# A nanobody against an mRNA interferase, mutation by mutation

The surface covered by this nanobody, on an mRNA interferase from the Patescibacteria group, had two chemical characters. Loops rich in phenylalanine formed a hydrophobic patch, and beside it lay a more polar stretch of strand and loop offering arginine, threonine, serine and asparagine.

Target sequence: MKPGDIWIVHIPELGTHEQSGVRPAVIVASVTKTIVTIIPCTSNKAALRFPFTLSITPTEKNGLTSTSIALIFHIRAIDTSLLKKKAGELSKKDFASIKKEARKLIG

Starting nanobody: QVQLQESGGGLVQAGGSLRLSCAASERISSIDVMGWFRQGPGKEREFAAAILLRFRVTYYADSVKGRFTISRDNDKNTVYLQMNSLKPDDTAVYYCAAVVLGYYSYGSSLGLIIYWGQGTQVTVSS

Predicted structure:
Amino acid sequence: MKPGDIWIVHIPELGTHEQSGVRPAVIVASVTKTIVTIIPCTSNKAALRFPFTLSITPTEKNGLTSTSIALIFHIRAIDTSLLKKKAGELSKKDFASIKKEARKLIG
Amino acid sequence: QVQLQESGGGLVQAGGSLRLSCAASERISSIDVMGWFRQGPGKEREFAAAILLRFRVTYYADSVKGRFTISRDNDKNTVYLQMNSLKPDDTAVYYCAAVVLGYYSYGSSLGLIIYWGQGTQVTVSS
Repeated sequence: MKPGDIWIVHIPELGTHEQSGVRPAVIVASVTKTIVTIIPCTSNKAALRFPFTLSITPTEKNGLTSTSIALIFHIRAIDTSLLKKKAGELSKKDFASIKKEARKLIG
Repeated sequence: QVQLQESGGGLVQAGGSLRLSCAASERISSIDVMGWFRQGPGKEREFAAAILLRFRVTYYADSVKGRFTISRDNDKNTVYLQMNSLKPDDTAVYYCAAVVLGYYSYGSSLGLIIYWGQGTQVTVSS
């Protein structure tokens, strides 16, 4: 597991609805051996109307099956036990675009 | 489920100011982004301003930067849009929006949920 990988992750939901499930996420950085920073993805293209979102086109190498929207505003740290399966790897171009946008959150 | 209630719209002369409010219902801790969009006569709904609630980062469309300020009430599920130096081109219906990263069991899409308010009219006369 390394920066720029796409992993299928289990992200626990908070709120009034009990839900479980998995979604693609971009691995941004390892924080510790057991904690990783990720950016979750959605198939809902309406997300592109908001800032801090980027479209990722599926490729053979990235393992996505449809156009996915990186939700950069939802960047978060998770326990590595929530990483279920590697789907693939982003291109250098796509990962660089995501990092550039994410830097604005620190800014 | 998030419900959004906008208020504060009205008629104002050019150069004037208005403050819009958007109150969100329960589940504010699950909301990633709140923001304002606007739709002028004969135009598509366009982004105006957003606040990222976890990071306390604000972001503005170029057309409103420096004139509009988005903020939140720390004690309430409410965001505000302070609109100064209003121009006739700011005439629009202003919509509050909230973005929740939702994931529903069995049959739910792996998705983002966007909640919209009903809109509040802002009219700027010359």

Numbering is sequential along each chain and follows no antibody scheme. The target's hydrophobic patch, F50, P51, F52 and F73, met all three of the binder's variable loops (CDR1, CDR2 and CDR3) and part of its framework. The long CDR3 also reached the polar stretch around target R23, T42, S43 and N44.

Every structure and binding outcome here is a computer model's prediction, not a measurement. Each step was made on, and compared with, the best design so far, called the parent sequence. All mutations were in the binder.

## Step 1: L112R

In CDR3, L112 rested against target T42, A47, L71 and F73, and its backbone hydrogen-bonded to N44. With L112R, the binder was predicted to grip the target worse. The arginine found no lasting contact and the binder shifted, bringing its Y104, Y106 and I113 against the target. A long, charged side chain probably suited this largely nonpolar spot poorly.

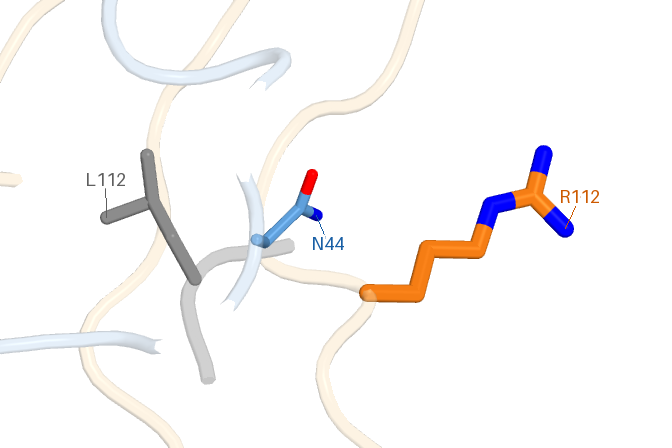
L112R near target N44, with the old binder laid onto the new pose, the old side chain in gray, the new one in orange and the target residue in blue. Throughout, dashed lines are the polar contacts of just the one model drawn; the discussion ignores those that don't recur across predictions.

## Step 2: L101D

L101, also in CDR3, lay against target R23 and H74. When the binder carried L101D, its predicted affinity held about steady. The aspartate kept the contact with H74 but made no salt bridge to R23, a reminder that nearby opposite charges do not necessarily pair.

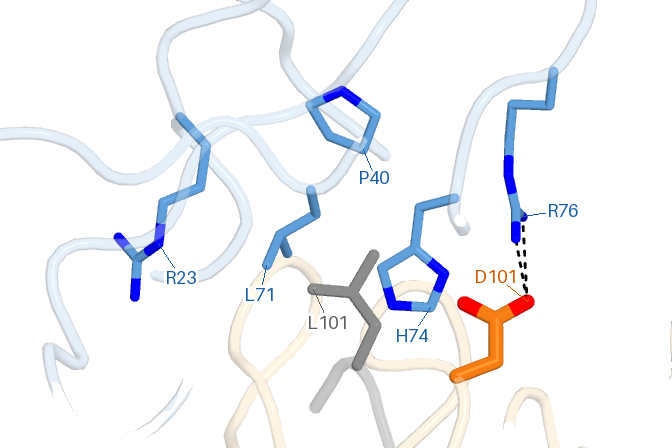
L101D with target R23, L71, H74 and R76.

## Step 3: L112N

Asparagine replaced the leucine that touched target T42, A47, L71 and F73. The computed verdict on binding was little change. N112 only grazed target N44, but the binder moved, and its new contacts included a salt bridge from D32 to target R76. These may have offset the lost packing.

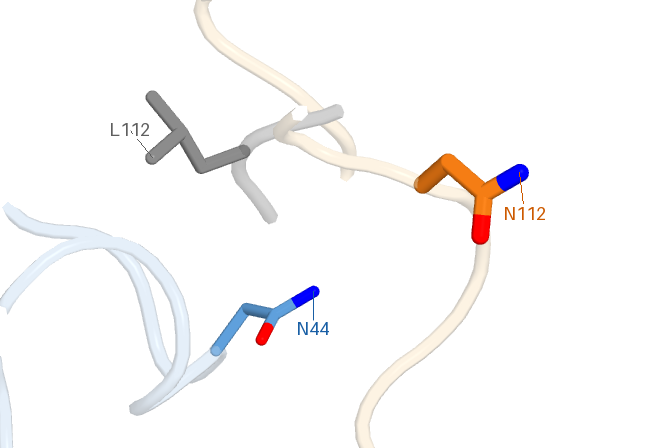
L112N near target N44, with the old binder laid onto the new pose.

## Step 4: Y59R/A97L/Y103Q

Binder Y59 covered target P51 and F52, A97 touched F50, and Y103 lay along E13 and Q19 to G21. Together, the mutations hurt predicted binding badly. The binder could no longer be placed reliably, so contacts could not explain the loss. Charge or crowding at the hydrophobic patch was a plausible cause.

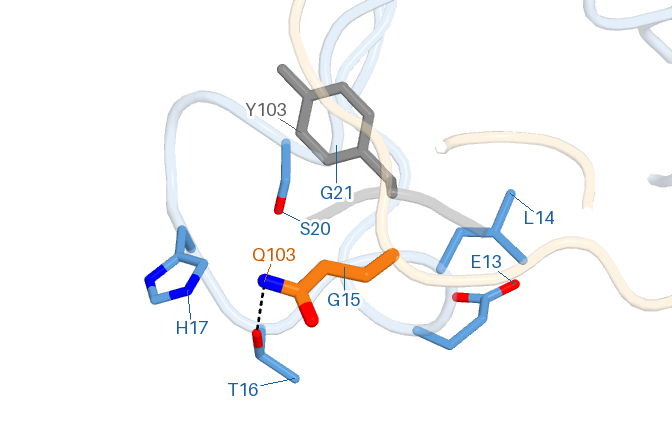
Y103Q with target E13, H17, S20 and G21.

## Step 5: Y103M

Besides touching target E13 and Q19 to G21, Y103 made a backbone hydrogen bond to Q19. Under Y103M, modelled affinity stayed about level. Methionine had no persistent partner, which suggested that the tyrosine's contacts contributed little despite their extent.

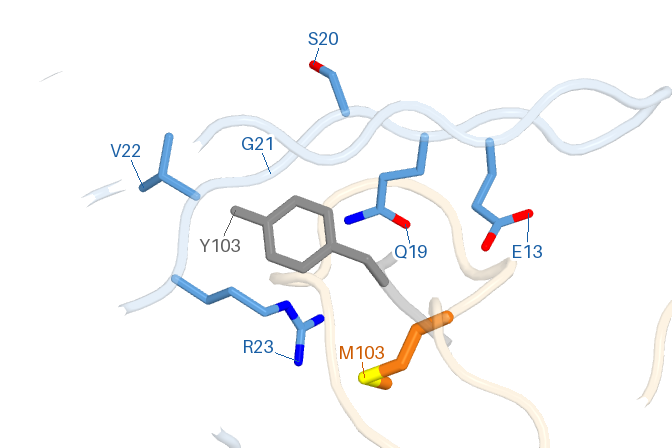
Y103M with target E13 and Q19 to R23.

## Step 6: R54L/Y59L/Y104N

In CDR2, R54 hydrogen-bonded to the backbone of target F73 and I75, and Y59 sat on P51 and F52. Binder Y104 had no stable contact. With all three mutated, the binder was predicted to grip far worse. Its position became uncertain, perhaps because CDR2 had lost both hydrogen bonds and an aromatic ring, though no single mutation could be blamed.

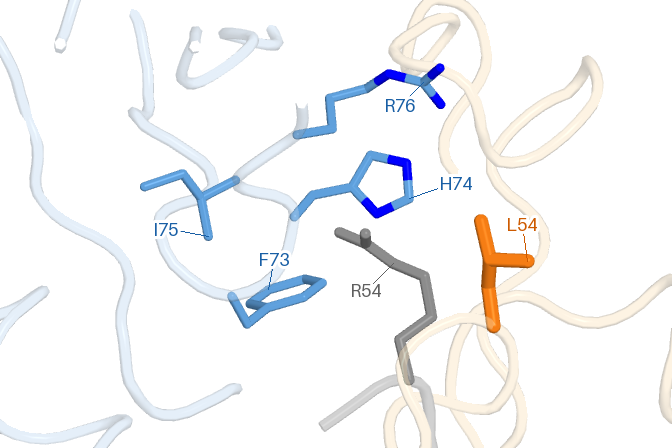
R54L with target F73, H74, I75 and R76.

## Step 7: V99F

V99 in CDR3 nestled against target F50 and F73. When the binder carried V99F, its expected affinity fell, and no dependable binding geometry emerged. An extra ring can look attractive beside two phenylalanines, but the space that held valine was probably too small for it.

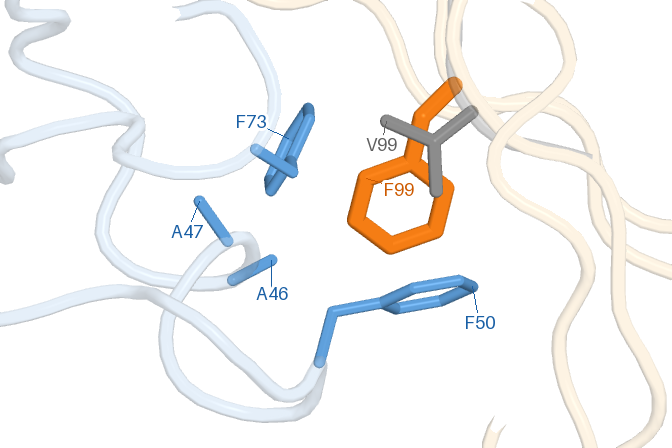
V99F with target A46, A47, F50 and F73.

## Step 8: Y104K

Y104 in CDR3 had no regular partner on the target. The predicted verdict for Y104K was essentially unchanged binding. Lysine found no partner either, as would be expected of a position facing solvent in this pose.

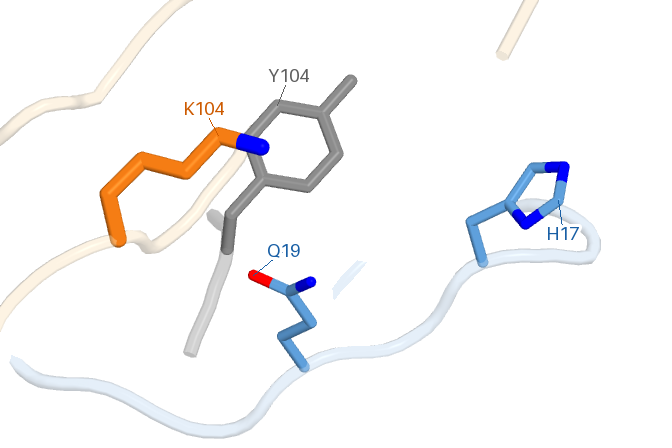
Y104K with target H17 and Q19.

## Step 9: Y59N/Y103A/L112Y

Binder Y59 touched target P51 and F52, Y103 the region around Q19, and L112 the site lined by T42, A47, L71 and F73. This combination hurt binding in the model. No trustworthy pose remained to show why, although a lost ring at 59 and added bulk at 112 were both candidates.

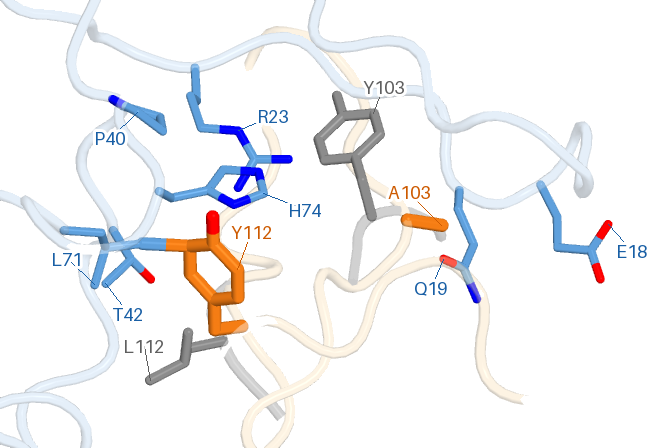
L112Y and Y103A with target Q19, R23, T42 and L71.

## Step 10: Y103Q/S105G/L112T

Within CDR3, Y103 lay by target E13 and Q19, S105 brushed E18, and L112 occupied its site by T42 and L71. Under these mutations, computed affinity held roughly steady. T112 hydrogen-bonded to target T42 and kept the backbone bond to N44, while Q103 and G105 made little or no contact. Binder D32 paired with target R76, and Y104 met E13 and R23, so gains may have balanced losses.

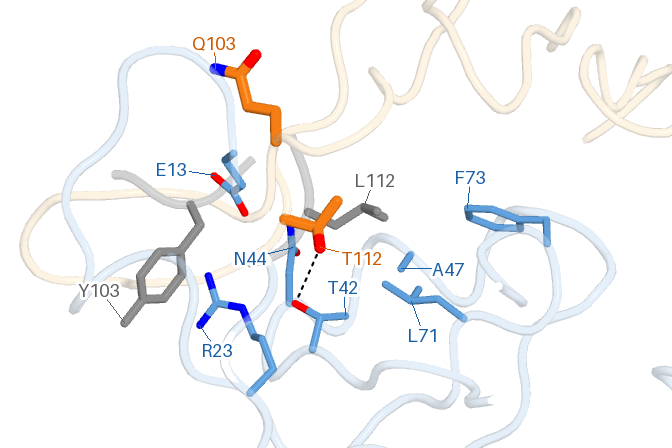
L112T and Y103Q with target E13, T42, N44 and L71.

## Step 11: F55M/S105L/I114W

Binder F55 pressed on target I75 and L105, binder S105 skimmed target E18, and I114 sat against target A46 and F50. With this trio, the predicted grip was far worse, and the binder had no well-defined placement. Tryptophan may have crowded target F50, but its effect could not be separated from the others.

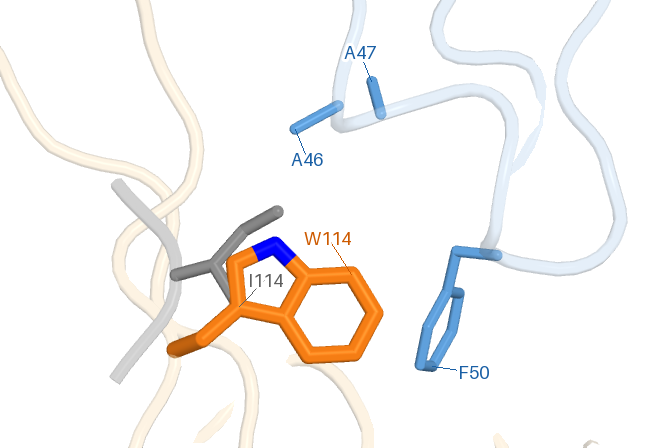
I114W with target A46, A47 and F50.

## Step 12: G111D

The parent sequence was still the starting design, whose G111 made only glancing contact with target R23 and T42. When the binder carried G111D, its predicted affinity rose sharply.

The aspartate formed a salt bridge with target R23 and hydrogen bonds to T42 and S43, including the S43 backbone. A carboxylate suits such a site, where a positive charge sits beside hydrogen-bond donors, and this match probably drove the gain. Elsewhere, binder Y106 settled on target R23 and P24 as L110 left R23, and binder D32 paired with target R76. G111D was carried forward.

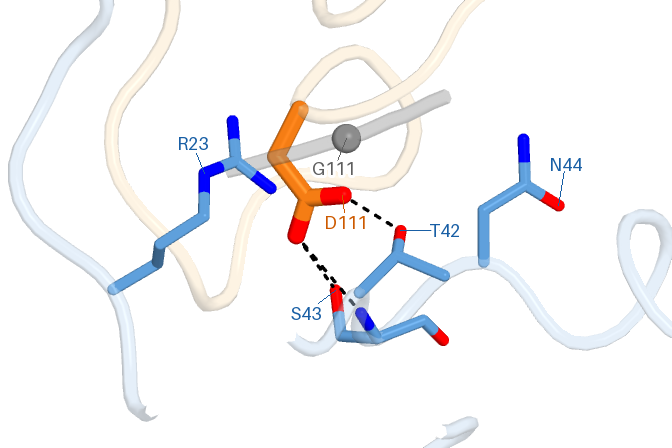
G111D with target R23, T42, S43 and N44.

## Step 13: V33I/L101V/S109G

V33 in CDR1 touched target F50 and F73, L101 lay on R23 and H74, and the backbone of S109 bonded to N44. The computed verdict was improved binding.

I33 and G109 kept those contacts, while V101 now met target L71, F73 and H74. Binder D32 packed against target F73 instead of H74 and lost its salt bridge to R76, and binder S108 lost a backbone bond to S43. A snugger hydrophobic fit around F73 may have outweighed these losses, though no mutation was tested alone. All three joined G111D in the parent sequence.

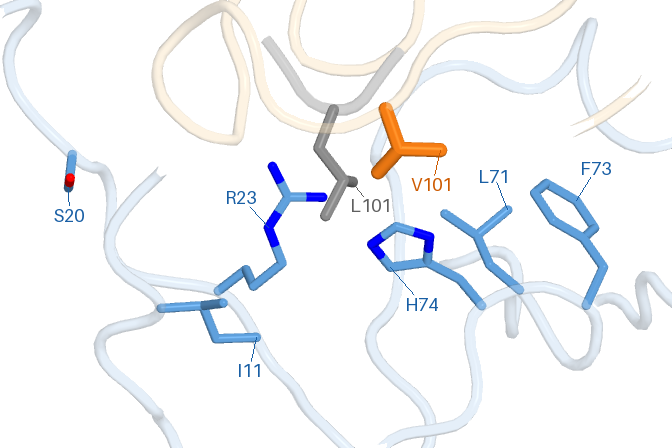
L101V with target R23, L71, F73 and H74.

## Step 14: I33V/V57F/L112N

Binder I33 spanned target F50 and F73, V57 touched F52, and L112 lay against T42, N44, A47 and L71. These mutations greatly hurt predicted binding. V33 lost target F50, F57 stayed on F52, and N112 made no sustained contact. Since L112N alone had been tolerated in the starting design, the cause could have been the other mutations or a greater reliance on leucine in this parent sequence.

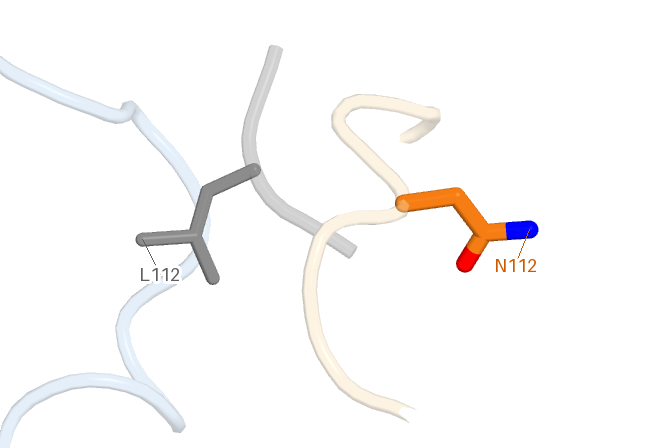
L112N, with the old binder laid onto the new pose and no target residue close enough to draw.

## Step 15: D111H

D111 held the salt bridge to target R23 and hydrogen bonds to T42 and S43. Under D111H, modelled affinity went down. Histidine kept none of these, the binder shifted, and its Y106 left target R23, P24 and C41. This single mutation supported the inference that the site favored a compact, negatively charged side chain.

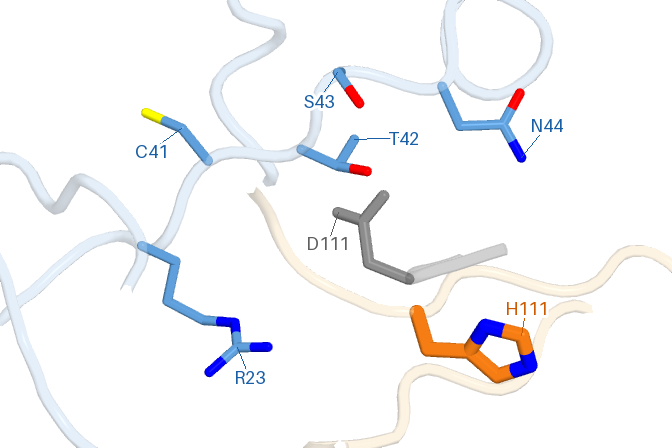
D111H with target R23, C41, T42 and S43.

## Step 16: R54V/G102Y/I114M

Binder R54 bonded to the backbone of target I75, close to the likewise positive R76. G102 grazed target R23, and I114 touched A46 and F50. With these mutations, the binder was expected to grip far worse. M114 kept its neighbors, but V54 and Y102 had no firm contacts, and the pose changed, pulling binder Y106 off target R23, P24 and C41. Any relief of charge repulsion at 54 was apparently too small to compensate.

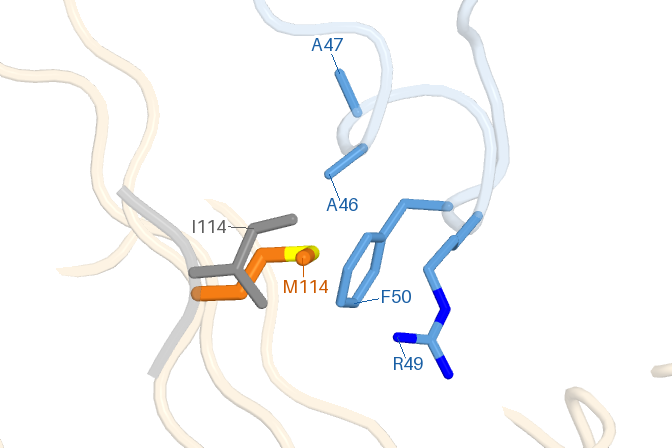
I114M with target A46, A47, R49 and F50.

## Step 17: L52Y/F55G/D111N

Binder L52 lay on target F52 and F73, F55 covered I75 and L105, and D111 engaged R23, T42 and S43. When the binder carried all three mutations, its predicted affinity fell steeply. In an altered pose, Y52 touched target F73 and L105 and bonded to the F73 backbone, but G55 and N111 lost their hold. Removing a ring and a charge together probably weakened both the hydrophobic and polar sides of the interface.

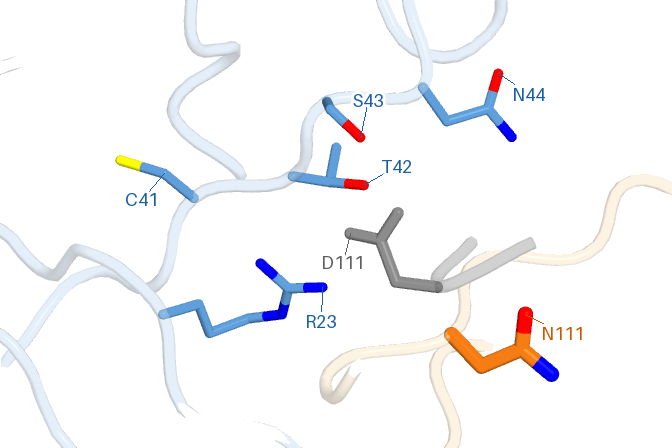
D111N with target R23, T42, S43 and N44.

## Step 18: Y59W

Y59 in CDR2 rested on target P51 and F52. The computed verdict for Y59W was about the same binding. Tryptophan kept both contacts and also reached target K104, suggesting that either aromatic side chain could cover this spot. The parent sequence kept its tyrosine.

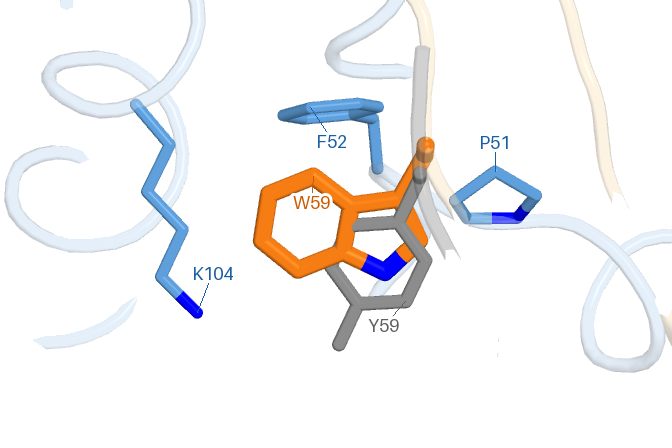
Y59W with target P51, F52 and K104.

## The resulting design

The best design carried V33I/L101V/S109G/G111D. It was predicted to bind far better than the starting nanobody, and its interface was modelled with confidence.

Final sequence: QVQLQESGGGLVQAGGSLRLSCAASERISSIDIMGWFRQGPGKEREFAAAILLRFRVTYYADSVKGRFTISRDNDKNTVYLQMNSLKPDDTAVYYCAAVVVGYYSYGSGLDLIIYWGQGTQVTVSS

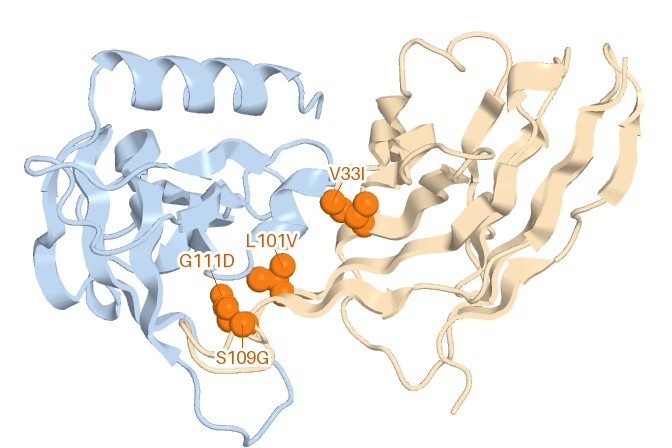
The whole final complex, with the target in pale blue, the binder in pale orange and the side chains that differ from the start as orange spheres.

## What this target wants from a binder

At the polar stretch, the predictions most clearly favored aspartate at binder position 111, facing target R23, T42 and S43. Around it, binder Y106 lay over target R23, P24 and C41, while the backbones of G107, G109 and L112 bonded to target S43 or N44.

At the hydrophobic patch, they favored modest nonpolar side chains around target F50 and F73: binder I33, L52, A97, V99, V101 and I114. Either tyrosine or tryptophan served at 59, over target P51 and F52. The best design also kept binder R54 and F55 against target I75, although the evidence for these, and for most of the nonpolar positions, came from combined mutations. Binder positions 103 and 104 tolerated the single substitutions tried.

The predictions argued against phenylalanine at 99, histidine at 111 and arginine at 112, where the starting design had accepted smaller polar residues. Combinations that put larger side chains at 97 or 114, or removed the ring at 55 or 59, also fared poorly. Overall, they favored an acidic anchor beside target R23 and close, uncrowded packing over the phenylalanines.